A Minibinder Against a DUF222 Protein from Gordonia

Let us begin with a leucine. It sat at the end of a helix in our target, a DUF222 domain-containing protein from Gordonia, offering its greasy side chain to an 81-residue minibinder. Every structure and binding effect I describe was computed, so however believable, each remains a prediction.

Here is the target, possibly one domain of the full protein: MTATAAAGDIANLVEQTTALGGTIPTELVDIIATIDAVNHWDPPQPGDLASLCRRGDLTADNAATILDAALVQPNRQPGDLKITAKHELTQRFTHVLAGPAGDELVKSLRPAFQQASTNVADAANLIAPGDRVDILTDADDDTIRAWRTLGEHKATLDRVSAVIDLLTDRFEVLGVPQPWHVGNAIRAAMYTPDADHLALVARALLAPNGTGGARAGRWHSIAAALTLNTPSVARAILDTAHHTHLEEVAAERNKVQTNEAATRPGRTAA

And here is the starting binder: MDVPALALINRRGYETAIAILRRAEEENEGLTPSELRRVRAFLAQSQFAIDTFMSEDVRKRLLEENEDLRRGLRRALEKRS

The two are predicted to dock like this:
């Protein structure tokens, strides 16, 4: 049980989700509050009881409390307890994020994603990927508006994508990459409408961010096809794609056997 | 009826382009400047996706559909001669 995510990744997830108008589910907020409490814990310094007595700091009112504290001698330093607690709380955060709380978090990003992807798709009906600013000469108002706002929509999609990257790469909410995950397929499951489109979406996500010009980048030609899936839906899509992959491997093995039988020595080339 | 592969890229853009070209054929009329821009934008979007994103299997189907649309566009442009 080894998490790749760190406390900085938790802070990044919260900041980036909130900036997009998303929400952090209560169970995750509670874990973050607990981590903060551990961070602010000021462990009591081991006291020299003799010094306390000499200074008059041991009193009738506090003696039992101070003597009880003196009986507790940890085998471990307070800093080690902080490190252990934060590590285990980060593991719990990651575990909870891989469940229904992760689905809720991604659902809260759908309004920002859907608005931006719809606007890019609509703009793509008026602006070709390679168009330059000179198309605005004698352009109608709709084309001018699309041109002016396209960069903003691209930026929103890029920001949603950064949150999805944290979920898939740092928190591994979809698990670790497997040999049958072609290209960027595990992350692409968060955006594809179904398993049939997974390879298309994965290839589009590999394209450089500036592909298709500075306006909408890699989003320009694919935005109309994209959804934003919860981790639960994405896992189901990956399971479907895995089943299809196994069928393809079996079919290719059968084809190789047939071709080997057909290409025995003594046959004329076709 | 199968969904055309080009519709996977942008369904509304595809449907708009088809409607424009079909109208031009049925009415034997050329395209307005707005219609021409919409058809050209979709064709450019489609060609870019084909060139950039496609596996070989999907690419052939998309190229055939894209060429059909380009033939329709050429016919519509010739109606002004």
């Amino acid at each position: 049980m080894t998490a790749t995510a760190a406390a900085g990744d938790i802070a990044n997830l919260v900041e980036q989700t909130t900036a997009l108008g998303g929400t952090i589910p209560t169970e995750l907020v509670d874990i973050i509050a607990t981590i903060d409490a551990v961070n602010h814990w000021d462990p009591p310094q081991p006291g020299d009881l003799a010094s306390l007595c000499r200074r008059g700091d041991l009193t009738a009112d506090n003696a039992a409390t101070i003597l009880d504290a003196a009986l507790v001698q940890p085998n471990r330093q307070p800093g080690d307890l902080k490190i252990t607690a934060k590590h285990e709380l980060t593991q719990r955060f990651t575990h909870v994020l891989a469940g229904p709380a992760g689905d809720e978090l991604v659902k809260s990003l759908r309004p920002a994603f859907q608005q931006a992807s719809t606007n890019v798709a609509d703009a793509a009906n008026l602006i070709a990927p390679g168009d330059r600013v000179d198309i605005l000469t004698d352009a109608d108002d709709d084309t001018i508006r699309a041109w002016r706002t396209l960069g903003e929509h691209k930026a929103t999609l890029d920001r949603v994508s950064a949150v999805i990257d944290l979920l898939t790469d740092r928190f591994e909410v979809l698990g670790v990459p497997q040999p049958w995950h072609v290209g960027n397929a595990i992350r692409a499951a968060m955006y594809t409408p179904d398993a049939d489109h997974l390879a298309l979406v994965a290839r589009a996500l590999l394209a450089p961010n500036g592909t298709g010009g500075a306006r909408a980048g890699r989003w320009h030609s694919i935005a109309a096809a994209l959804t934003l899936n919860t981790p639960s839906v994405a896992r189901a899509i990956l399971d479907t794609a895995h089943h299809t992959h196994l069928e393809e491997v079996a079919a290719e093995r059968n084809k190789v056997q047939t071709n080997e039988a057909a290409t025995r020595p003594g046959r004329t080339a076709a | 009826m199968d969904v055309p592969a080009l519709a996977l890229i942008n369904r509304r853009g595809y449907e708009t382009a088809i409607a424009i070209l079909r109208r031009a054929e049925e009415e034997n009329e050329g395209l307005t400047p707005s219609e021409l821009r919409r058809v050209r934008a979709f064709l450019a979007q489609s060609q870019f996706a084909i060139d950039t994103f496609m596996s070989e299997d999907v690419r052939k189907r998309l190229l055939e559909e894209n060429e059909d649309l380009r033939r329709g566009l050429r016919r519509a442009l010739e109606k002004r001669s």

That leucine was the target's Leu126, and the binder's second helix met it with Arg38 and Ala41. Farther along, the binder's Phe48 lay against the target's Pro129, and its Phe53 and Met54 reached a target helix bearing Leu200, Arg203 and Ala204. Each step was made on the best design so far, which I call the baseline.

We start with R12W, and there was reason to expect that it made binding weaker. Arg12, in the binder's first helix, had no steady target contact, yet with tryptophan the binder could not be placed reliably. The contacts did not explain why.

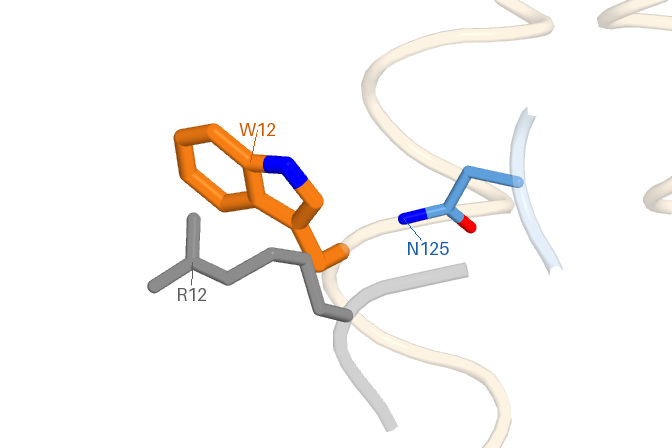
R12W near Asn125, with the old side chain in gray, the new one in orange and target residues in blue. Only one of the repeated predictions is pictured each time, with dashes for its possible hydrogen bonds; the discussion ignores those that don't recur across predictions.

With A41G, the predicted association seemed to deteriorate. Ala41 had rested on the target's Leu126, and the glycine variant found no convincing pose. Glycine removes the methyl group and loosens a helix, and either could have mattered.

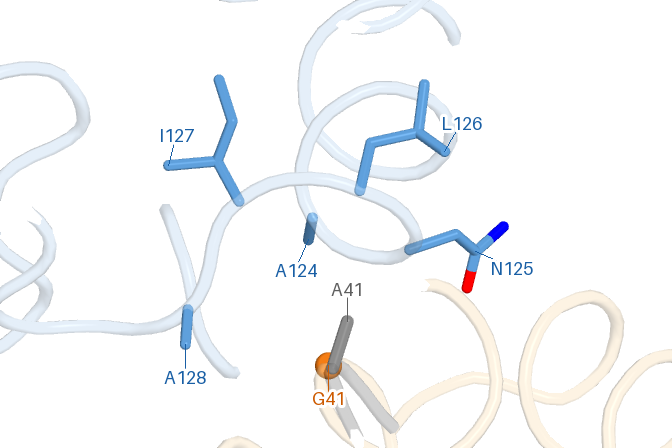
A41G beside the target's Asn125, Leu126 and Ile127.

Per the model, F48E probably did not alter affinity. The phenylalanine had lain against the target's Pro129, Thr211 and Gly212. Glutamate kept Pro129 and hydrogen-bonded to Ser221, perhaps making up for the lost packing. The baseline stayed as it was.

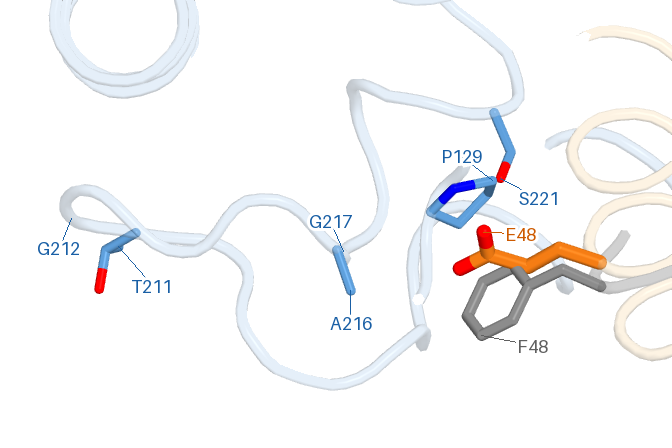
F48E among the target's Pro129, Thr211, Gly212 and Ser221.

Once I9V, G13F and R38H were introduced together, the design became a weaker binder in the prediction, with no dependable pose. Ile9 had grazed the target's Ser221, Ala224 and Ala225, Gly13 had brushed Asn125, and Arg38 had leaned on Leu126. No single replacement could be blamed.

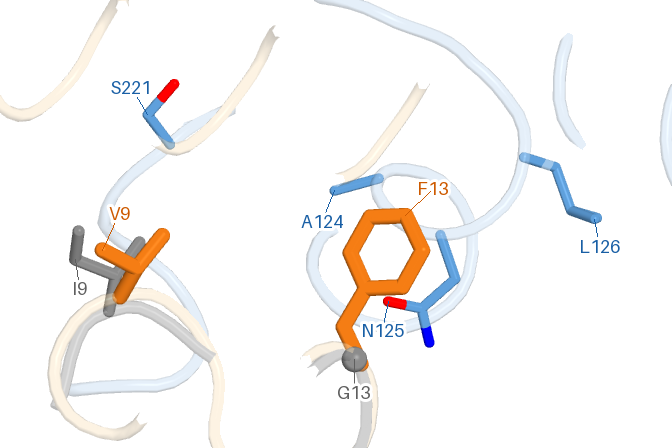
I9V and G13F laid onto the earlier design's pose, near the target's Asn125, Leu126 and Ser221.

Next I flag R37K, predicted to be probably looser than the baseline. Arg37, on the second helix, had only skimmed the target's Asn125, Leu126, Ile135 and Thr143. Lysine kept the charge but left the pose uncertain, so charge alone was apparently insufficient.

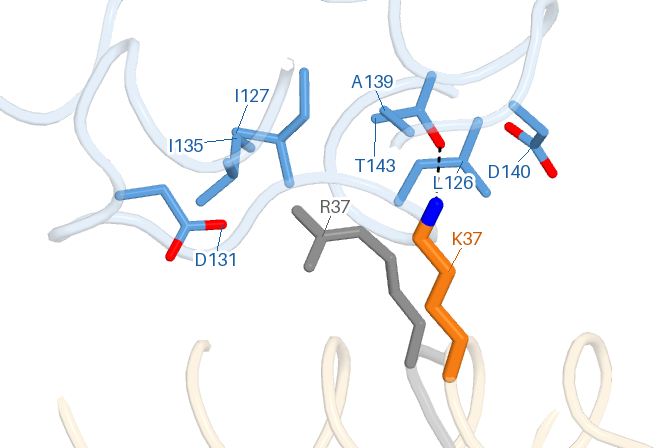
R37K near the target's Leu126, Ile135 and Thr143.

There was reason to expect that R37Y also made binding weaker. The aromatic ring gave no trustworthy pose either. Perhaps the site suited arginine's combination of long reach and a flat, charged tip, though such light contacts could not establish that.

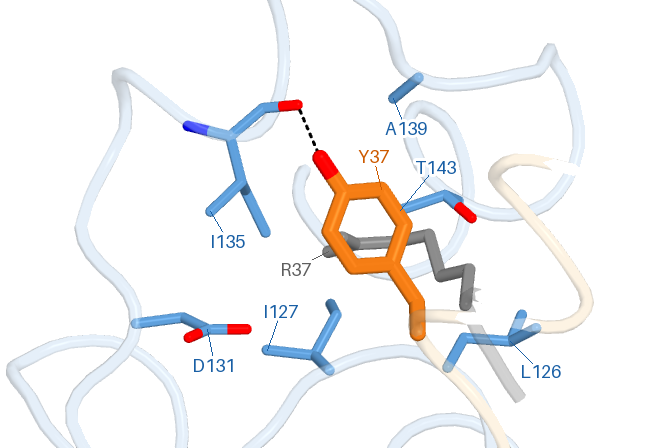
R37Y near the target's Leu126, Ile135 and Thr143.

With F53W, the predicted association seemed to improve. In the loop after the second helix, Phe53 had touched the target's Arg203 and Ala204, whereas tryptophan settled on His197 and Leu200. Its neighbours shifted too. The binder's Phe48 traded Thr211 and Gly212 for Ala204 and Ile222, Met54 reached Ala199, and Leu8 stopped packing against His197. The broader ring plausibly favored a better seating on this target helix, and it entered the baseline.

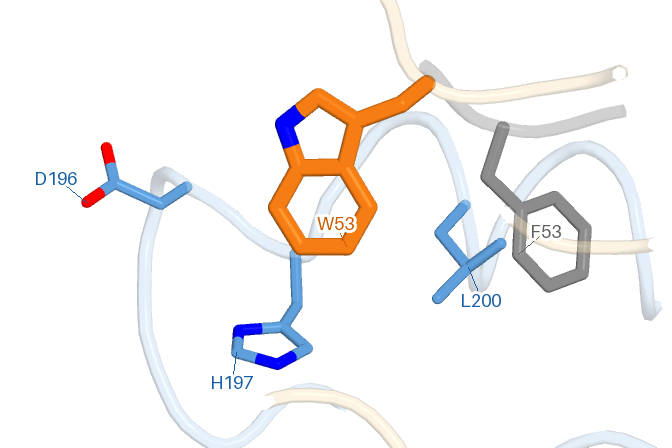
F53W with the old binder laid onto the new pose, beside the target's Asp196, His197 and Leu200.

Per the model, L8S probably left affinity unchanged. This binder loop residue now hydrogen-bonded to the target's His197 through backbone, and serine did the same, which would explain why the side chain mattered little. Leucine stayed.

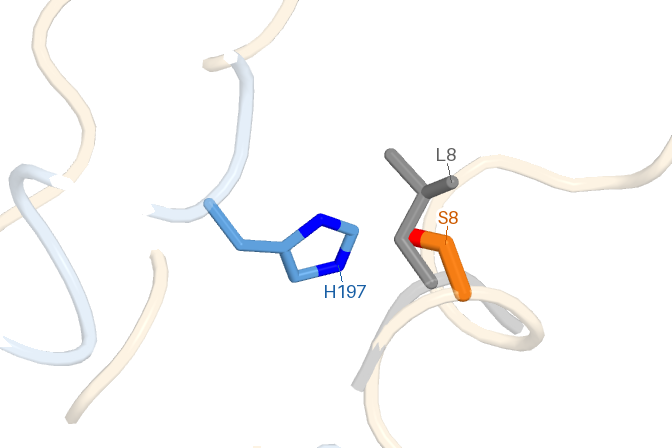
L8S beside the target's His197.

Once M54P was introduced, the design was predicted to become a tighter binder. Methionine and proline both sat against the target's Ala199, so no new contact explained the gain. Proline restricts the backbone and may have steadied the loop carrying Trp53. It was carried forward.

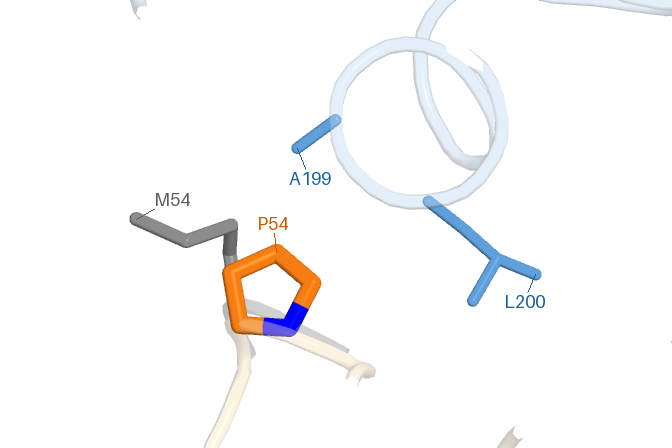
M54P beside the target's Ala199 and Leu200.

Now I flag T52N, computed to be probably tighter than the baseline. At the end of the second helix, threonine had touched the target's Leu200 and Arg203. Asparagine gave up Leu200 but hydrogen-bonded to Arg203 while still lying against it. A polar partner likely suited that arginine, and Asn52 joined the baseline.

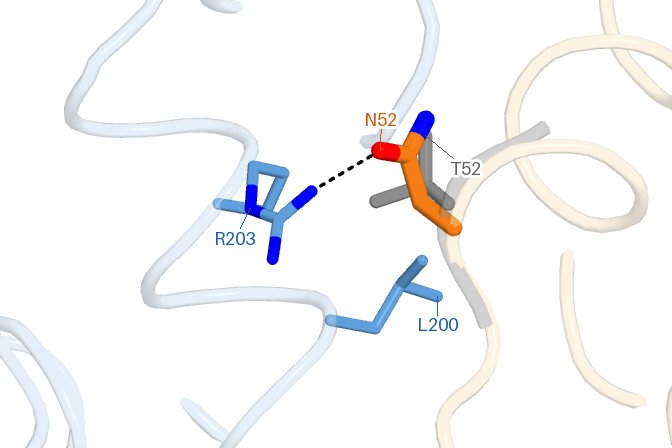
T52N beside the target's Leu200 and Arg203.

There was reason to expect that R38L made binding much weaker. Leucine kept the contact with the target's Leu126 and added Asn125, but the binder's neighbouring Arg37 lost its own hold on Leu126. Matching one leucine with another looks attractive, yet here it may have disturbed how the two arginines shared that surface.

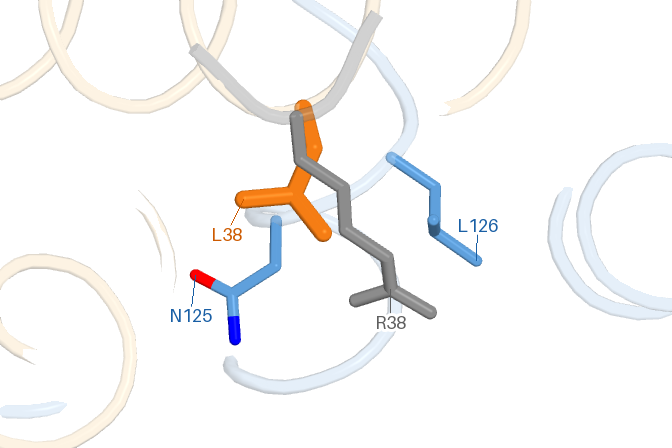
R38L against the target's Asn125 and Leu126.

With I9V, A41S and W53I, the predicted association seemed to deteriorate sharply, and no reliable pose emerged. Ile9 had lightly touched the target around Leu200 and Ala225, Ala41 had fitted against Asn125 and Leu126, and Trp53 had covered His197 and Leu200. Two side chains shrank and one turned polar, but their effects could not be separated.

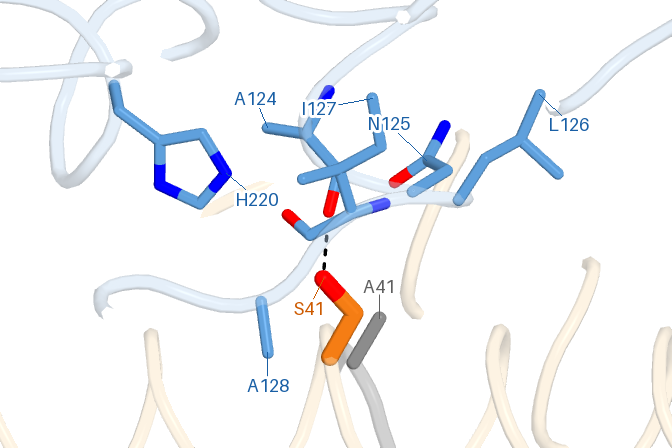
A41S beside the target's Asn125, Leu126 and His220.

Per the model, N10L, R38V and A44R together probably lowered affinity a great deal. Asn10 had hydrogen-bonded to the target's Asn125 and touched Ala224, Arg38 had met Leu126, and Ala44 had met Pro129. The variant had no clear placement. Leucine cannot make that side-chain hydrogen bond, and arginine is far bulkier than alanine, but any of the replacements might have been responsible.

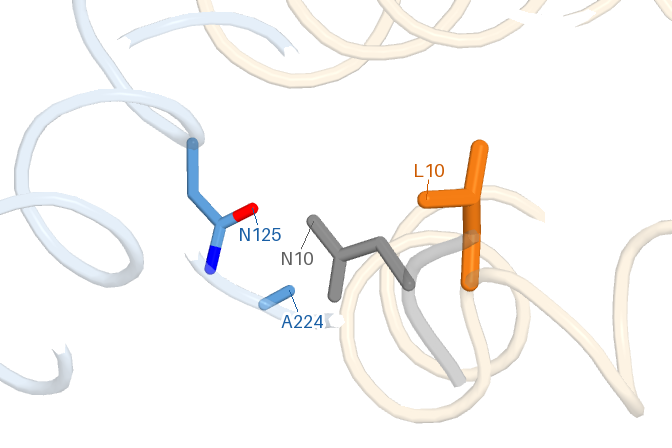
N10L laid onto the earlier design's pose, near the target's Asn125 and Ala224.

Once F48H was introduced, the design became a far weaker binder in the model. Phe48 by then lay against the target's Leu200, Ala204 and Ser221, and the smaller, more polar histidine retained only Ser221. Recall that glutamate had been tolerated here, but that was before F53W moved this position onto a different patch. The new surroundings apparently called for a hydrophobic ring.

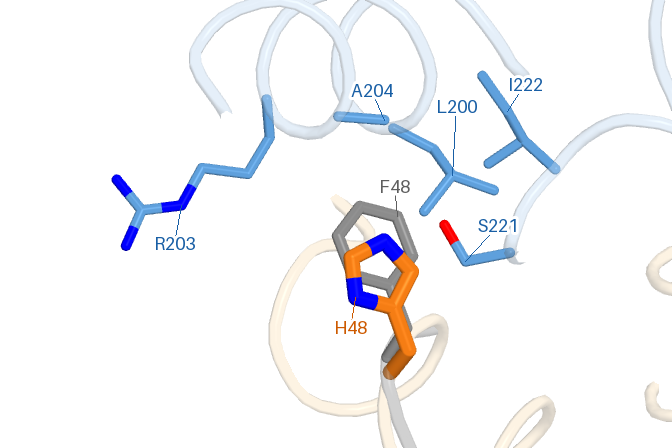
F48H among the target's Leu200, Arg203, Ala204, Ser221 and Ile222.

I flag R12N as probably indistinguishable from the baseline in predicted binding. Arg12 had by now formed a salt bridge with the target's Asp122, while asparagine made no lasting contact. The bridge seemed to be worth little, which suggested that the earlier trouble came from adding tryptophan rather than losing arginine. Arg12 remained.

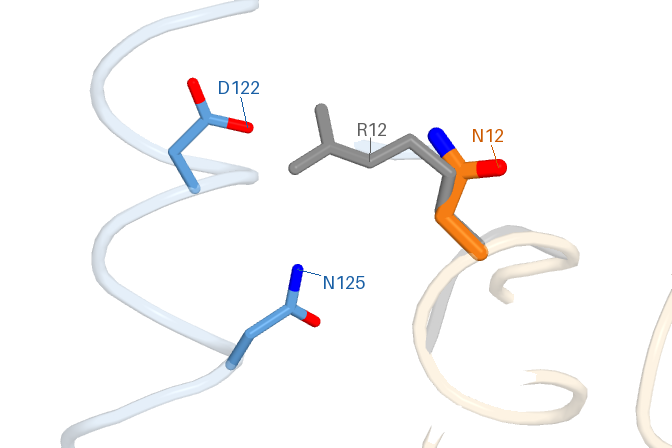
R12N near the target's Asp122 and Asn125.

There was reason to expect that S34D, A41I and F48D made binding much weaker, and the pose became uncertain. Ser34 had hydrogen-bonded to the target's Asp140, which an aspartate could repel. Isoleucine might have crowded Asn125 and Leu126, where Ala41 had fitted. And Asp48 put a charge where phenylalanine had met Leu200 and Ala204. Each explanation was plausible, and none was isolated.

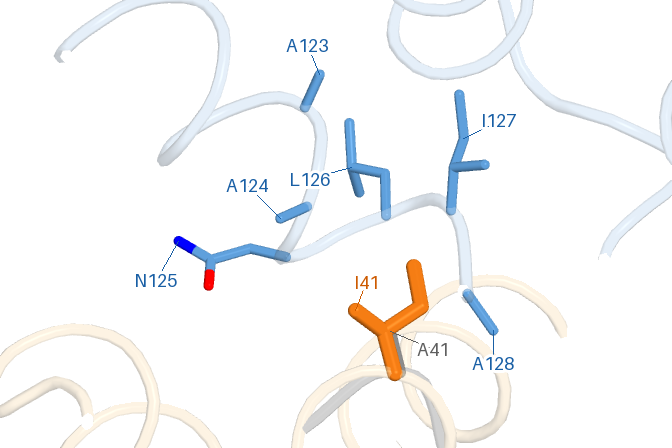
A41I laid onto the earlier design's pose, beside the target's Ala124, Asn125 and Leu126.

With V3K, A49P and L73V, the predicted association seemed to improve. Position 3, near the binder's start, and position 73, in its third helix, had no steady target contact before or after. Ala49 had only grazed the target's Leu200, whereas proline packed against it, and the hydrogen bond from the binder's Ser34 to Asp140 disappeared. Closer packing on Leu200 was a tempting explanation, but the credit belonged to the group, and all three were kept.

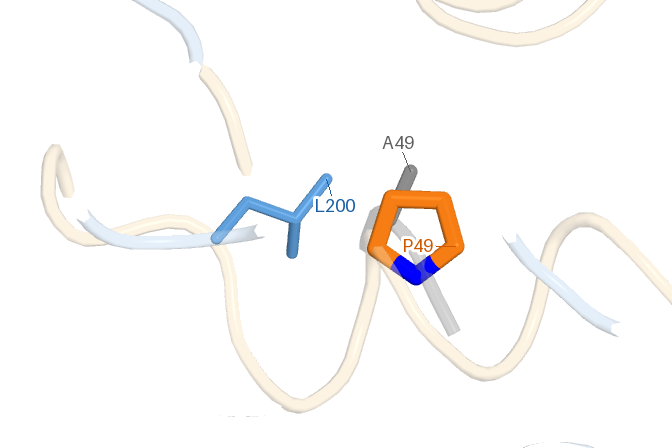
A49P beside the target's Leu200.

That gave the best design overall, carrying V3K, A49P, T52N, F53W, M54P and L73V. It had a confidently modelled interface and was predicted to bind far better than the starting design.

Here is its sequence: MDKPALALINRRGYETAIAILRRAEEENEGLTPSELRRVRAFLAQSQFPIDNWPSEDVRKRLLEENEDLRRGVRRALEKRS

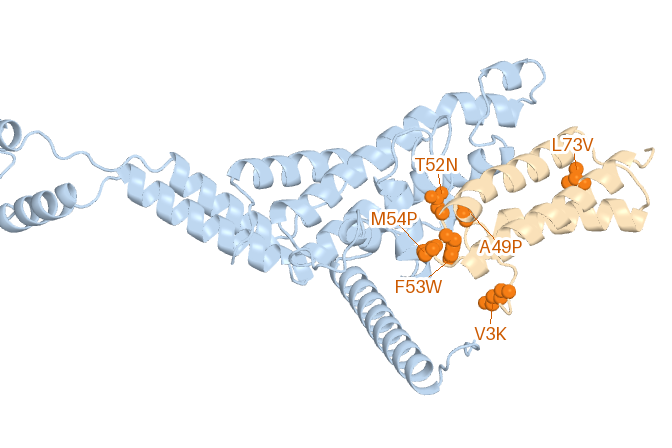
The whole final complex, with the target in pale blue, the binder in pale orange and side chains that differ from the start as orange spheres.

So what did this target want? Around its Leu200, the predictions favored hydrophobic packing: phenylalanine at binder position 48, also reaching Ala204 and Ile222, and tryptophan at 53, also covering His197. They favored proline at 54 against Ala199 and asparagine at 52 as a partner for Arg203, with proline at 49 supported only as part of a group.

At the target's Leu126, they favored arginines at binder positions 37 and 38 and a small alanine at 41. The binder's Ile9 against Ala225 and Asn10 bonded to Asn125 also carried the interface, though neither was tested alone. Position 8 tolerated serine, and position 12 did without its salt bridge.

The predictions argued against tryptophan at 12, lysine or tyrosine at 37, leucine at 38, glycine at 41 and, once position 48 faced Leu200, histidine there.